The target is a DUF192 domain-containing protein from Lentisphaerota, and the sequence used may be a single domain of it.

Target sequence: MKKILCLVLLLCLAGFAGEGKKARPQYWPLQIGEIFFARLELALNDSERSRGLMHRRELAEDQGMIFVFPQERVLRFWMKNTPLPLDVIFVNRQGVVVAAVHMPPEPPQQPGESDLEYESRLPTYSSGAAAQIAQELRSGMVSQLGLQAGDKISLDIEQLLSLINEE

The binder is a nanobody (VHH) of 117 residues that starts as: QVQLQESGGGLVQAGGSLRLSCKASGIPLEYLMMTWYRQAPGKERELVALIFSEGNANTVDSVKGRFTISRDNVQNTVYLEMNNLKPEDTAVYYCNAKSLLTNKRYWGQGTQVTVSS

Computed backbone of the complex, before any changes:
């Protein structure tokens, strides 16, 4: 008698009998230099990554968002609906910073401006090289931490990747 | 240097179809966001369609379902397929590229599309 997957969904796969759901943490703790980021939110799926920190008005020094992508590639971010200035750090699969940039806010979408018109005027901020992780932090963090391309960040990337839903 | 060359414009009867092409040189298309604009006589230039380097595309409501933007990275060319053309689609159509690396924008010289009733 075969159960489709019951639980099972994890046959790989299977060896999985019971990996149907994972409790994901609310935050990902991360030490960078002298700053401990206790409250990095996770963006693990397309919806969360697309939303990012949109509409946020405040971000404490230990807050931010860590974006986890299933495939390493050149990443591009924008400040759509994001009034809070941010810094972004792009990190490859080896934990190496490939780019770290400041992202100032853009004028908000105007009355009478279509979504297409609004999106077309937004600058993009590229990793420039393949990255698998991005971190959006409070503006000024890149400078405060002295981060630059080539620096290594202590990240358990395999554990982060394990949080992505594989269905 | 980045250059854009439009082609494919012309005269077509209402209900007809045209395909515009915009060939980019100087930078691979994968580093560009490509946009089509149009400007009818006496009107301001308006956005028609855009496509991001990863293939996400969208069109304005007035042409939705009739116009499709697409890209060919091998030919370094972006297309605007225009179907069921109407006289109000008459305009000069401009290709625009935005470098995703520098945010610099580049314009083609435009191609005329005329839709007769």
């Amino acid at each position: 008698m075969k159960k489709i997957l019951c639980l099972v969904l994890l046959l790989c796969l299977a060896g999985f009998a019971g990996e149907g759901k994972k409790a994901r943490p609310q935050y990902w703790p991360l030490q960078i230099g002298e700053i401990f980021f206790a409250r990095l939110e996770l963006a693990l799926n397309d919806s969360e990554r697309s939303r990012g920190l949109m509409h946020r008005r405040e971000l404490a020094e230990d807050q931010g968002m860590i974006f986890v992508f299933p495939q390493e590639r050149v990443l591009r971010f924008w400040m759509k609906n994001t009034p809070l200035p941010l810094d972004v750090i792009f990190v490859n699969r080896q934990g190496v910073v490939v780019a770290a940039v400041h992202m100032p806010p853009e004028p908000p979408q105007q009355p009478g401006e279509s979504d297409l018109e609004y999106e077309s005027r937004l600058p993009t901020y590229s990793s420039g090289a393949a990255a698998q992780i991005a971190q959006e932090l409070r503006s000024g963090m890149v400078s405060q931490l002295g981060l630059q391309a080539g620096d290594k960040i202590s990240l358990d990337i395999e554990q982060l990747l394990s949080l992505i839903n594989e269905e | 240097q980045v250059q854009l060359q439009e082609s494919g414009g012309g005269l077509v009867q209402a209900g007809g179809s045209l395909r515009l092409s915009c060939k980019a040189s100087g930078i691979p298309l994968e580093y560009l966001m490509m946009t089509w604009y149009r400007q009818a006589p006496g009107k301001e230039r308006e956005l028609v369609a855009l496509i991001f380097s990863e293939g996400n595309a969208n069109t304005v409501d007035s042409v939705k379902g009739r116009f499709t933007i697409s890209r060919d990275n091998v030919q370094n060319t972006v297309y605007l397929e225009m179907n069921n053309l109407k006289p109000e689609d008459t305009a000069v159509y401009y290709c625009n590229a935005k470098s995703l690396l520098t945010n610099k924008r580049y314009w083609g010289q435009g191609t005329q599309v005329t839709v007769s009733s």

The site combines a helix, carrying target L116, E117 and S120, with loops that include target R76, W78 and L122 to T124. Numbering runs sequentially along each chain and follows no antibody scheme. All structures and binding outcomes here are computational predictions, not measurements.

In round 1, F52I yields a binder predicted to be tighter than the starting design. In CDR2, F52 rests against target W78, whereas I52 has no persistent partner, so the contacts do not explain the gain. This variant becomes the running best.

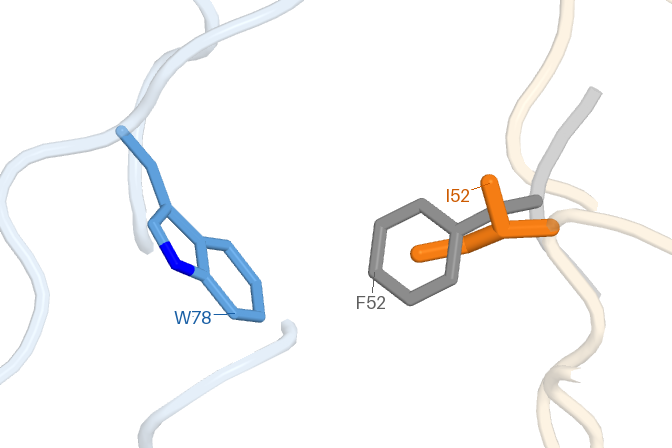
F52I is shown beside target W78, with the old side chain in gray, the new one in orange and target residues in blue. Only one of the repeated predictions is pictured each time, with dashes for its possible hydrogen bonds; the description keeps to bonds found in a majority of the models.

In the N103S variant of round 2, the predicted hold on the target is far weaker. N103, in CDR3, lies against target P123 and hydrogen bonds to both the backbone and side chain of target T124. The variant cannot be placed reliably, perhaps because serine is too short to make those bonds. N103 stays.

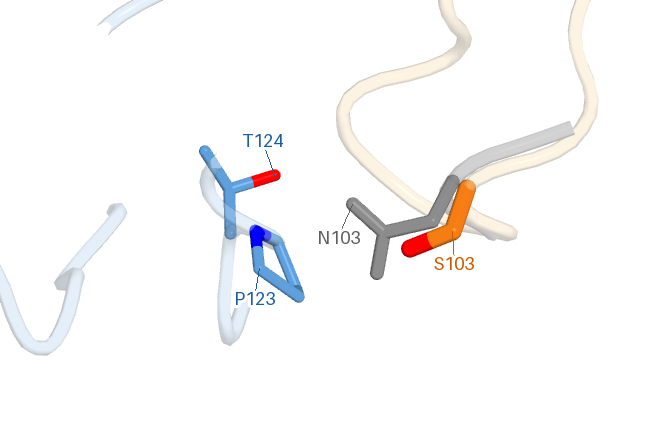
N103S is overlaid on the earlier design's pose, with target P123 and T124.

Predicted affinity after M33T, in round 3, is greatly reduced. M33 in CDR1 contacts target S120, and with threonine no dependable binding mode emerges. At this stage the binder may rely on the reach of methionine, which is retained.

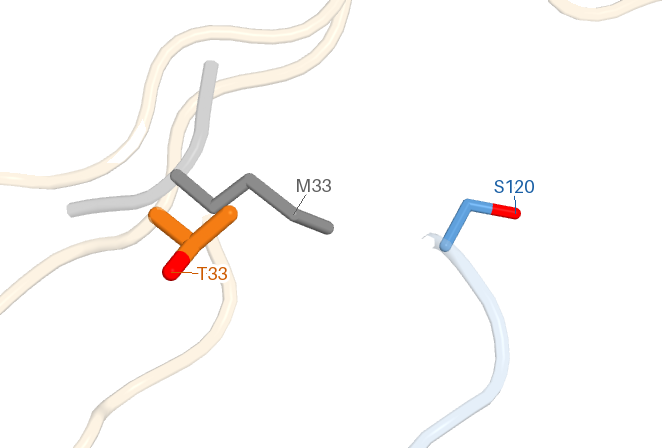
M33T is shown with target S120.

Round 4 combines P28K, S53D and L100F, and the computed consequence for complex formation is a gain. Position 28 in CDR1 remains off the interface. In CDR2, S53 has no stable contact by now, while D53 brings a complementary charge to the edge of target R76. In CDR3, F100 keeps the leucine's packing against target R76 and T124 and its backbone hydrogen bond to T124. Framework L47 loses contact with target E117. All three substitutions are carried forward, though none can be credited alone.

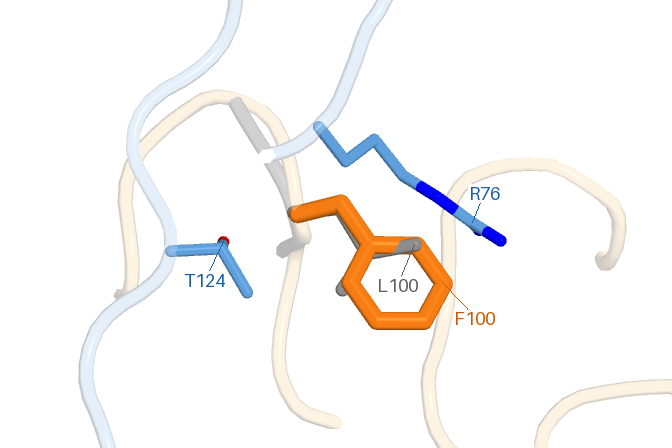
L100F is shown with target R76 and T124.

L101Y, applied in round 5, yields a looser binder in the prediction. L101 in CDR3 only grazes target S126, while tyrosine settles against target S126 and G128. The added contact does not account for the loss, and leucine stays.

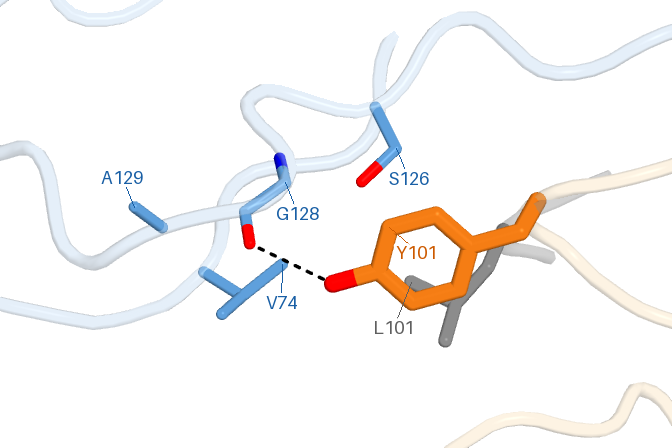
L101Y is shown with target V74, S126, G128 and A129.

With N103L in round 6, the modelled hold is much weaker. Leucine is close to asparagine in size but lacks the amide that bonds to the backbone of target T124, and no reliable complex forms. This suggests that bulk beside target P123 is not enough, and N103 is kept.

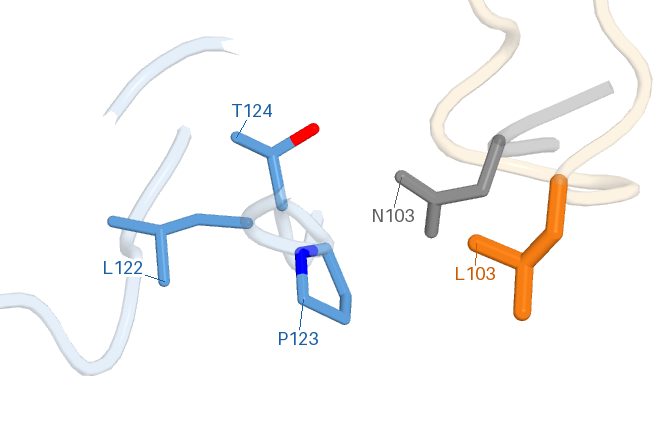
N103L is shown with target L122, P123 and T124.

Expected affinity after L50M, in round 7, is improved. L50 in CDR2 touches target L116 and S120, while methionine here touches only S120. Its flexible chain may fit the helix more comfortably, although the contacts do not establish this. M50 joins the running best.

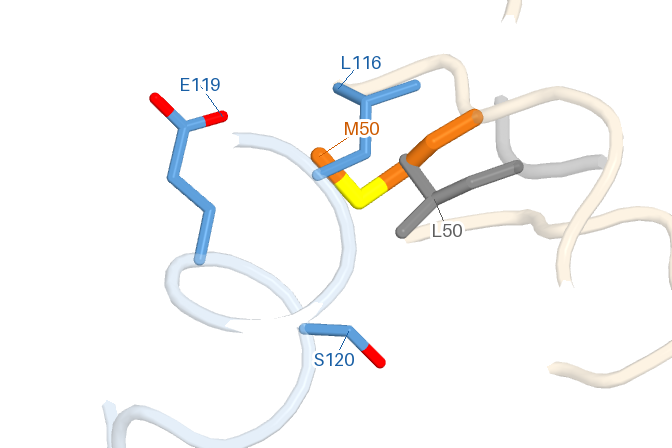
L50M is shown with target L116, E119 and S120.

Round 8 brings M33G and a predicted loss in complex formation. Glycine gives up the methionine's contact with target S120 and makes no lasting one of its own. Removing the side chain may also loosen CDR1. The substitution is dropped.

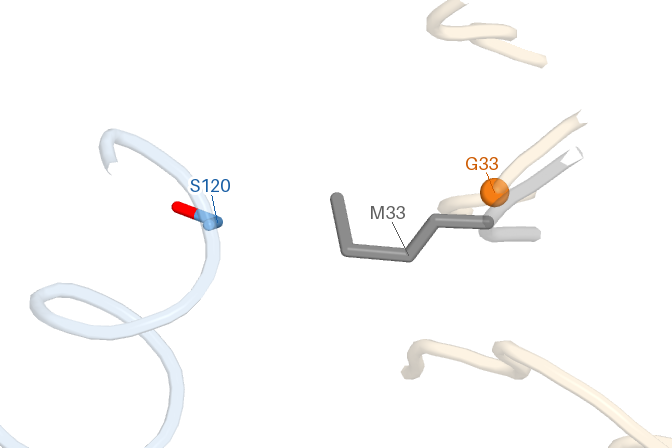
M33G is shown with target S120.

In round 9, D53I yields a binder computed to be far looser. In the running best, D53 forms a salt bridge with target R76, which isoleucine merely brushes. Losing the charge pair is the likely cause, and aspartate stays.

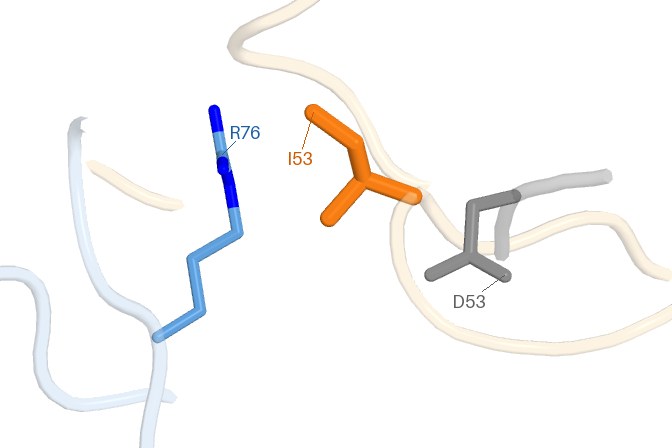
D53I is shown with target R76.

In the I52F variant of round 10, the predicted hold is essentially unchanged. I52 lightly touches target R76 and W78, and phenylalanine restores packing against W78. The advantage isoleucine shows in round 1 therefore seems to depend on the surrounding sequence. I52 remains.

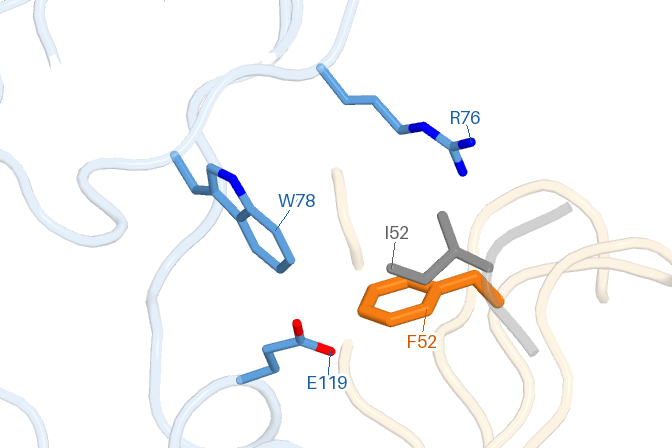
I52F is shown with target R76, W78 and E119.

Round 11 repeats M33T, and modelled affinity is improved. The methionine's contact with target S120 gives way to a marginal one with target R76, which hardly explains the gain. Since round 3 the binder has acquired P28K, S53D, L100F and L50M, which may together make the long side chain dispensable. T33 is carried forward.

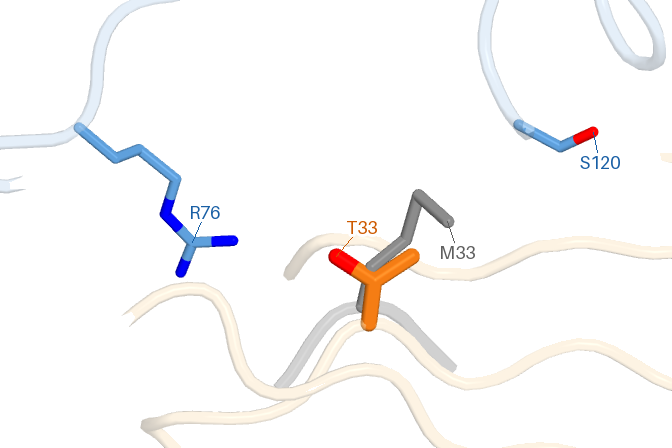
M33T is shown with target R76 and S120.

G55D, in round 12, makes no appreciable difference to predicted complex formation. Neither residue at this CDR2 position engages the target consistently, so the new charge apparently finds no partner. Glycine is kept.

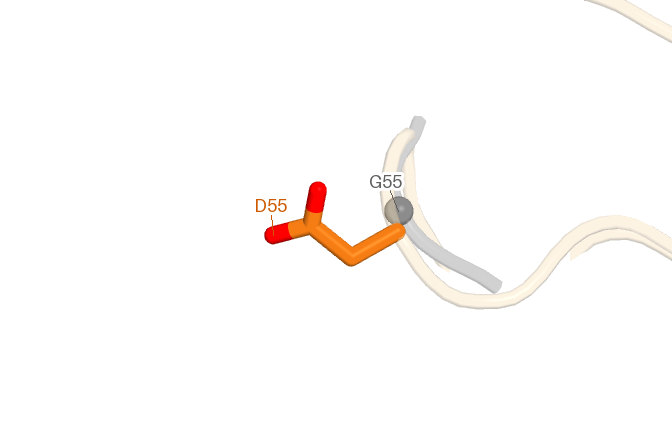
G55D is shown, with no target residue near enough to draw.

M50Y, K98W and R105Y, applied together in round 13, yield a binder expected to be much looser. Beforehand, M50 sits against target L116 and S120, while K98 and R105 in CDR3 hydrogen bond to the backbone of target L122 and S120, respectively. The variant has no credible placement. Three aromatic rings could crowd the site and break those bonds, but their effects cannot be separated, and all are discarded.

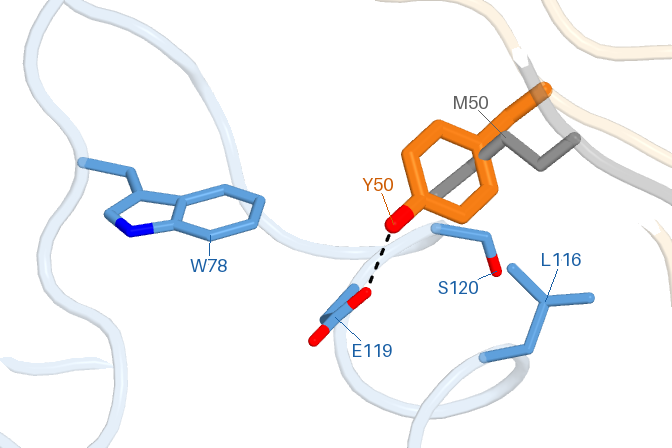
M50Y is shown with target W78, L116, E119 and S120.

With I52L in round 14, the computed hold is about the same. Packing against target W78 is exchanged for a hydrogen bond from the backbone of L52 to target R76. A hydrophobic residue of equal size appears to be tolerated, and the running best keeps I52.

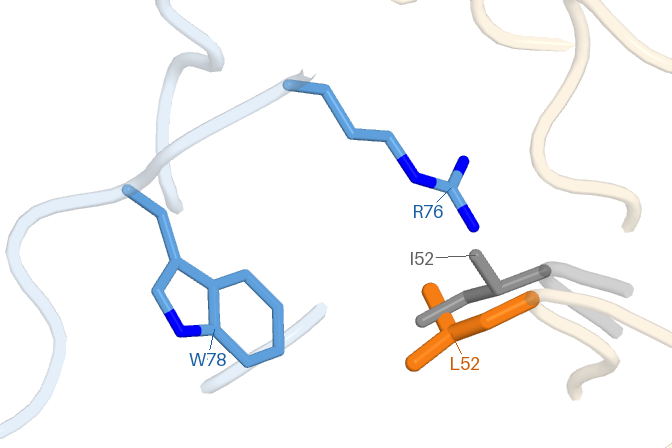
I52L is shown with target R76 and W78.

Predicted affinity after T33Q, T59L and K98L, in round 15, is sharply reduced, and the binder's position becomes uncertain. In the running best, T33 and the CDR2 residue T59 only skim target R76 and L116, respectively, whereas K98 bonds to the backbone of target L122. A leucine side chain cannot donate that bond, which makes K98L a plausible but unproven cause. None of the three is kept.

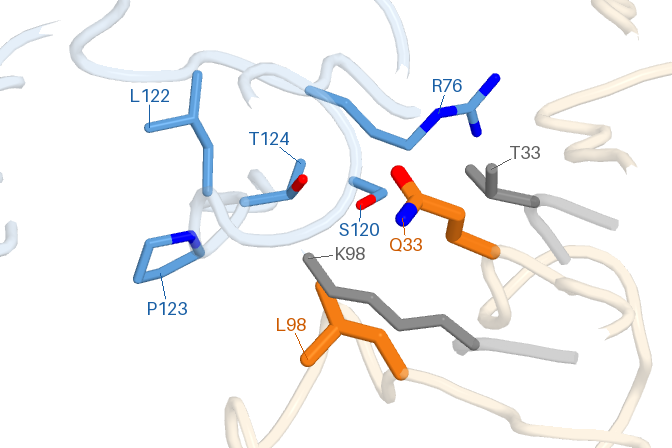
K98L and T33Q are shown with target R76, S120, L122, P123 and T124.

Round 16 introduces I52T, with a large computed loss in complex formation. Threonine leaves target W78 and only grazes target R76, and a new hydrogen bond from binder R105 to target S120 does not compensate. As phenylalanine, isoleucine and leucine are all tolerated, threonine is probably too small or too polar. I52 stays.

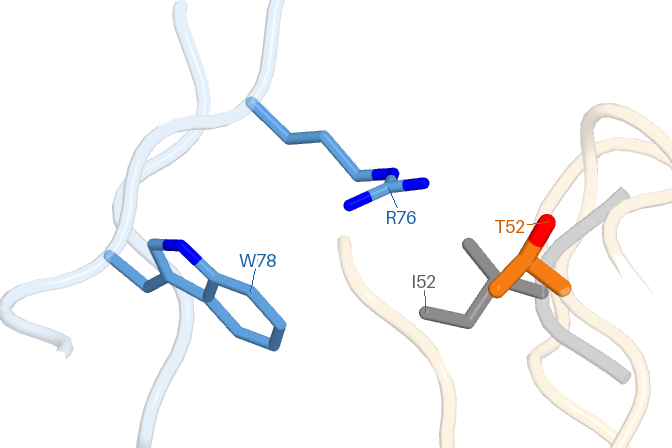
I52T is shown with target R76 and W78.

In round 17, N103I yields a far looser binder in the prediction. The asparagine's contact with target P123 and hydrogen bonds to target T124 give way to a complex that cannot be modelled with confidence. As with serine and leucine, the missing amide is the likely reason, and N103 is retained.

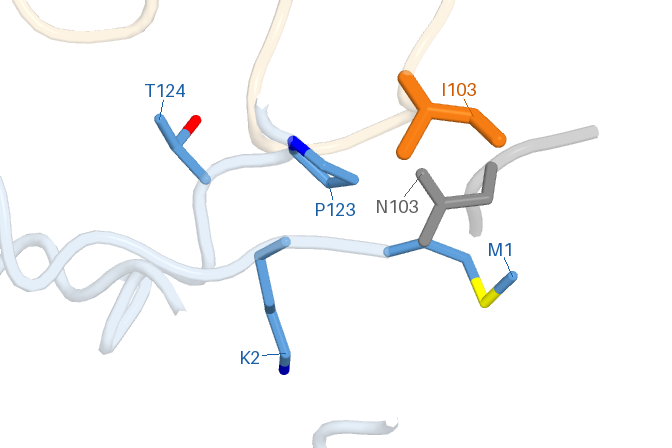
N103I is shown with target M1, K2, P123 and T124.

In the L29F variant of round 18, the predicted hold is stronger. Neither side chain at this CDR1 position maintains contact with the target, but the binder's framework Y37 and CDR3 R105 each gain a hydrogen bond to target S120. The larger ring may act indirectly by adjusting how the binder sits. F29 is kept.

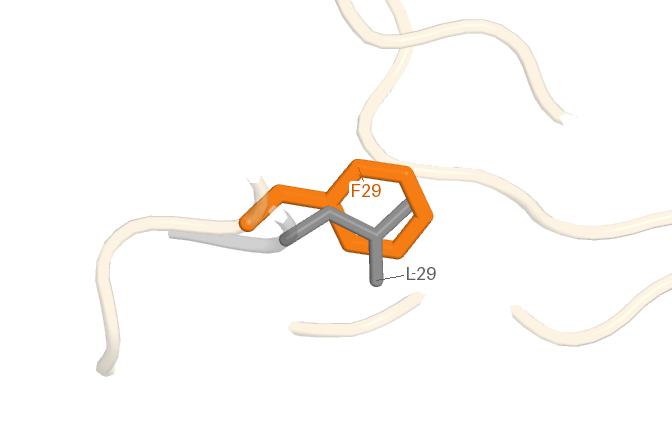
L29F is shown, with no target residue near enough to draw.

The round 18 variant is the best overall and is predicted to bind far better than the starting design, through a confidently modelled interface. It carries P28K, L29F, M33T, L50M, F52I, S53D and L100F.

Final sequence: QVQLQESGGGLVQAGGSLRLSCKASGIKFEYLTMTWYRQAPGKERELVAMIIDEGNANTVDSVKGRFTISRDNVQNTVYLEMNNLKPEDTAVYYCNAKSFLTNKRYWGQGTQVTVSS

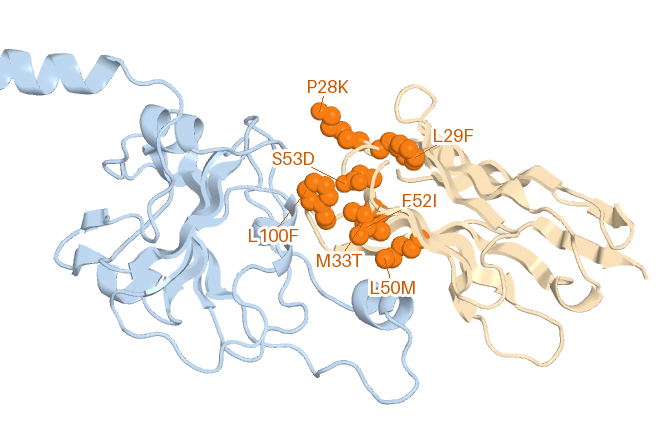
The final complex is shown with the target in pale blue, the binder in pale orange and the side chains that differ from the start as orange spheres.

The predictions favor a binder that hydrogen bonds along target S120 to T124. N103 supplies an amide for target T124, K98 reaches the backbone of target L122, and R105 and Y37 bond to target S120. They also favor an acidic residue at binder position 53, opposite target R76, and a sizeable hydrophobic one at 52, beside target W78. Packing completes the interface: binder L47, M50 and N58 meet target L116, Y31 meets target V74, and F100 spreads across target V74, R76, T124 and S126. Methionine is preferred to leucine at binder position 50, and phenylalanine to leucine at 29, away from the interface.

On the binder, the predictions argue against replacing N103, removing the charge at 53, or placing threonine at 52, glycine at 33 or tyrosine at 101. Changes to K98 and R105 warrant caution, although they are tested only in combinations. Threonine at 33 is favored only once other substitutions are in place, so a rejected substitution can merit another attempt after the binder has changed.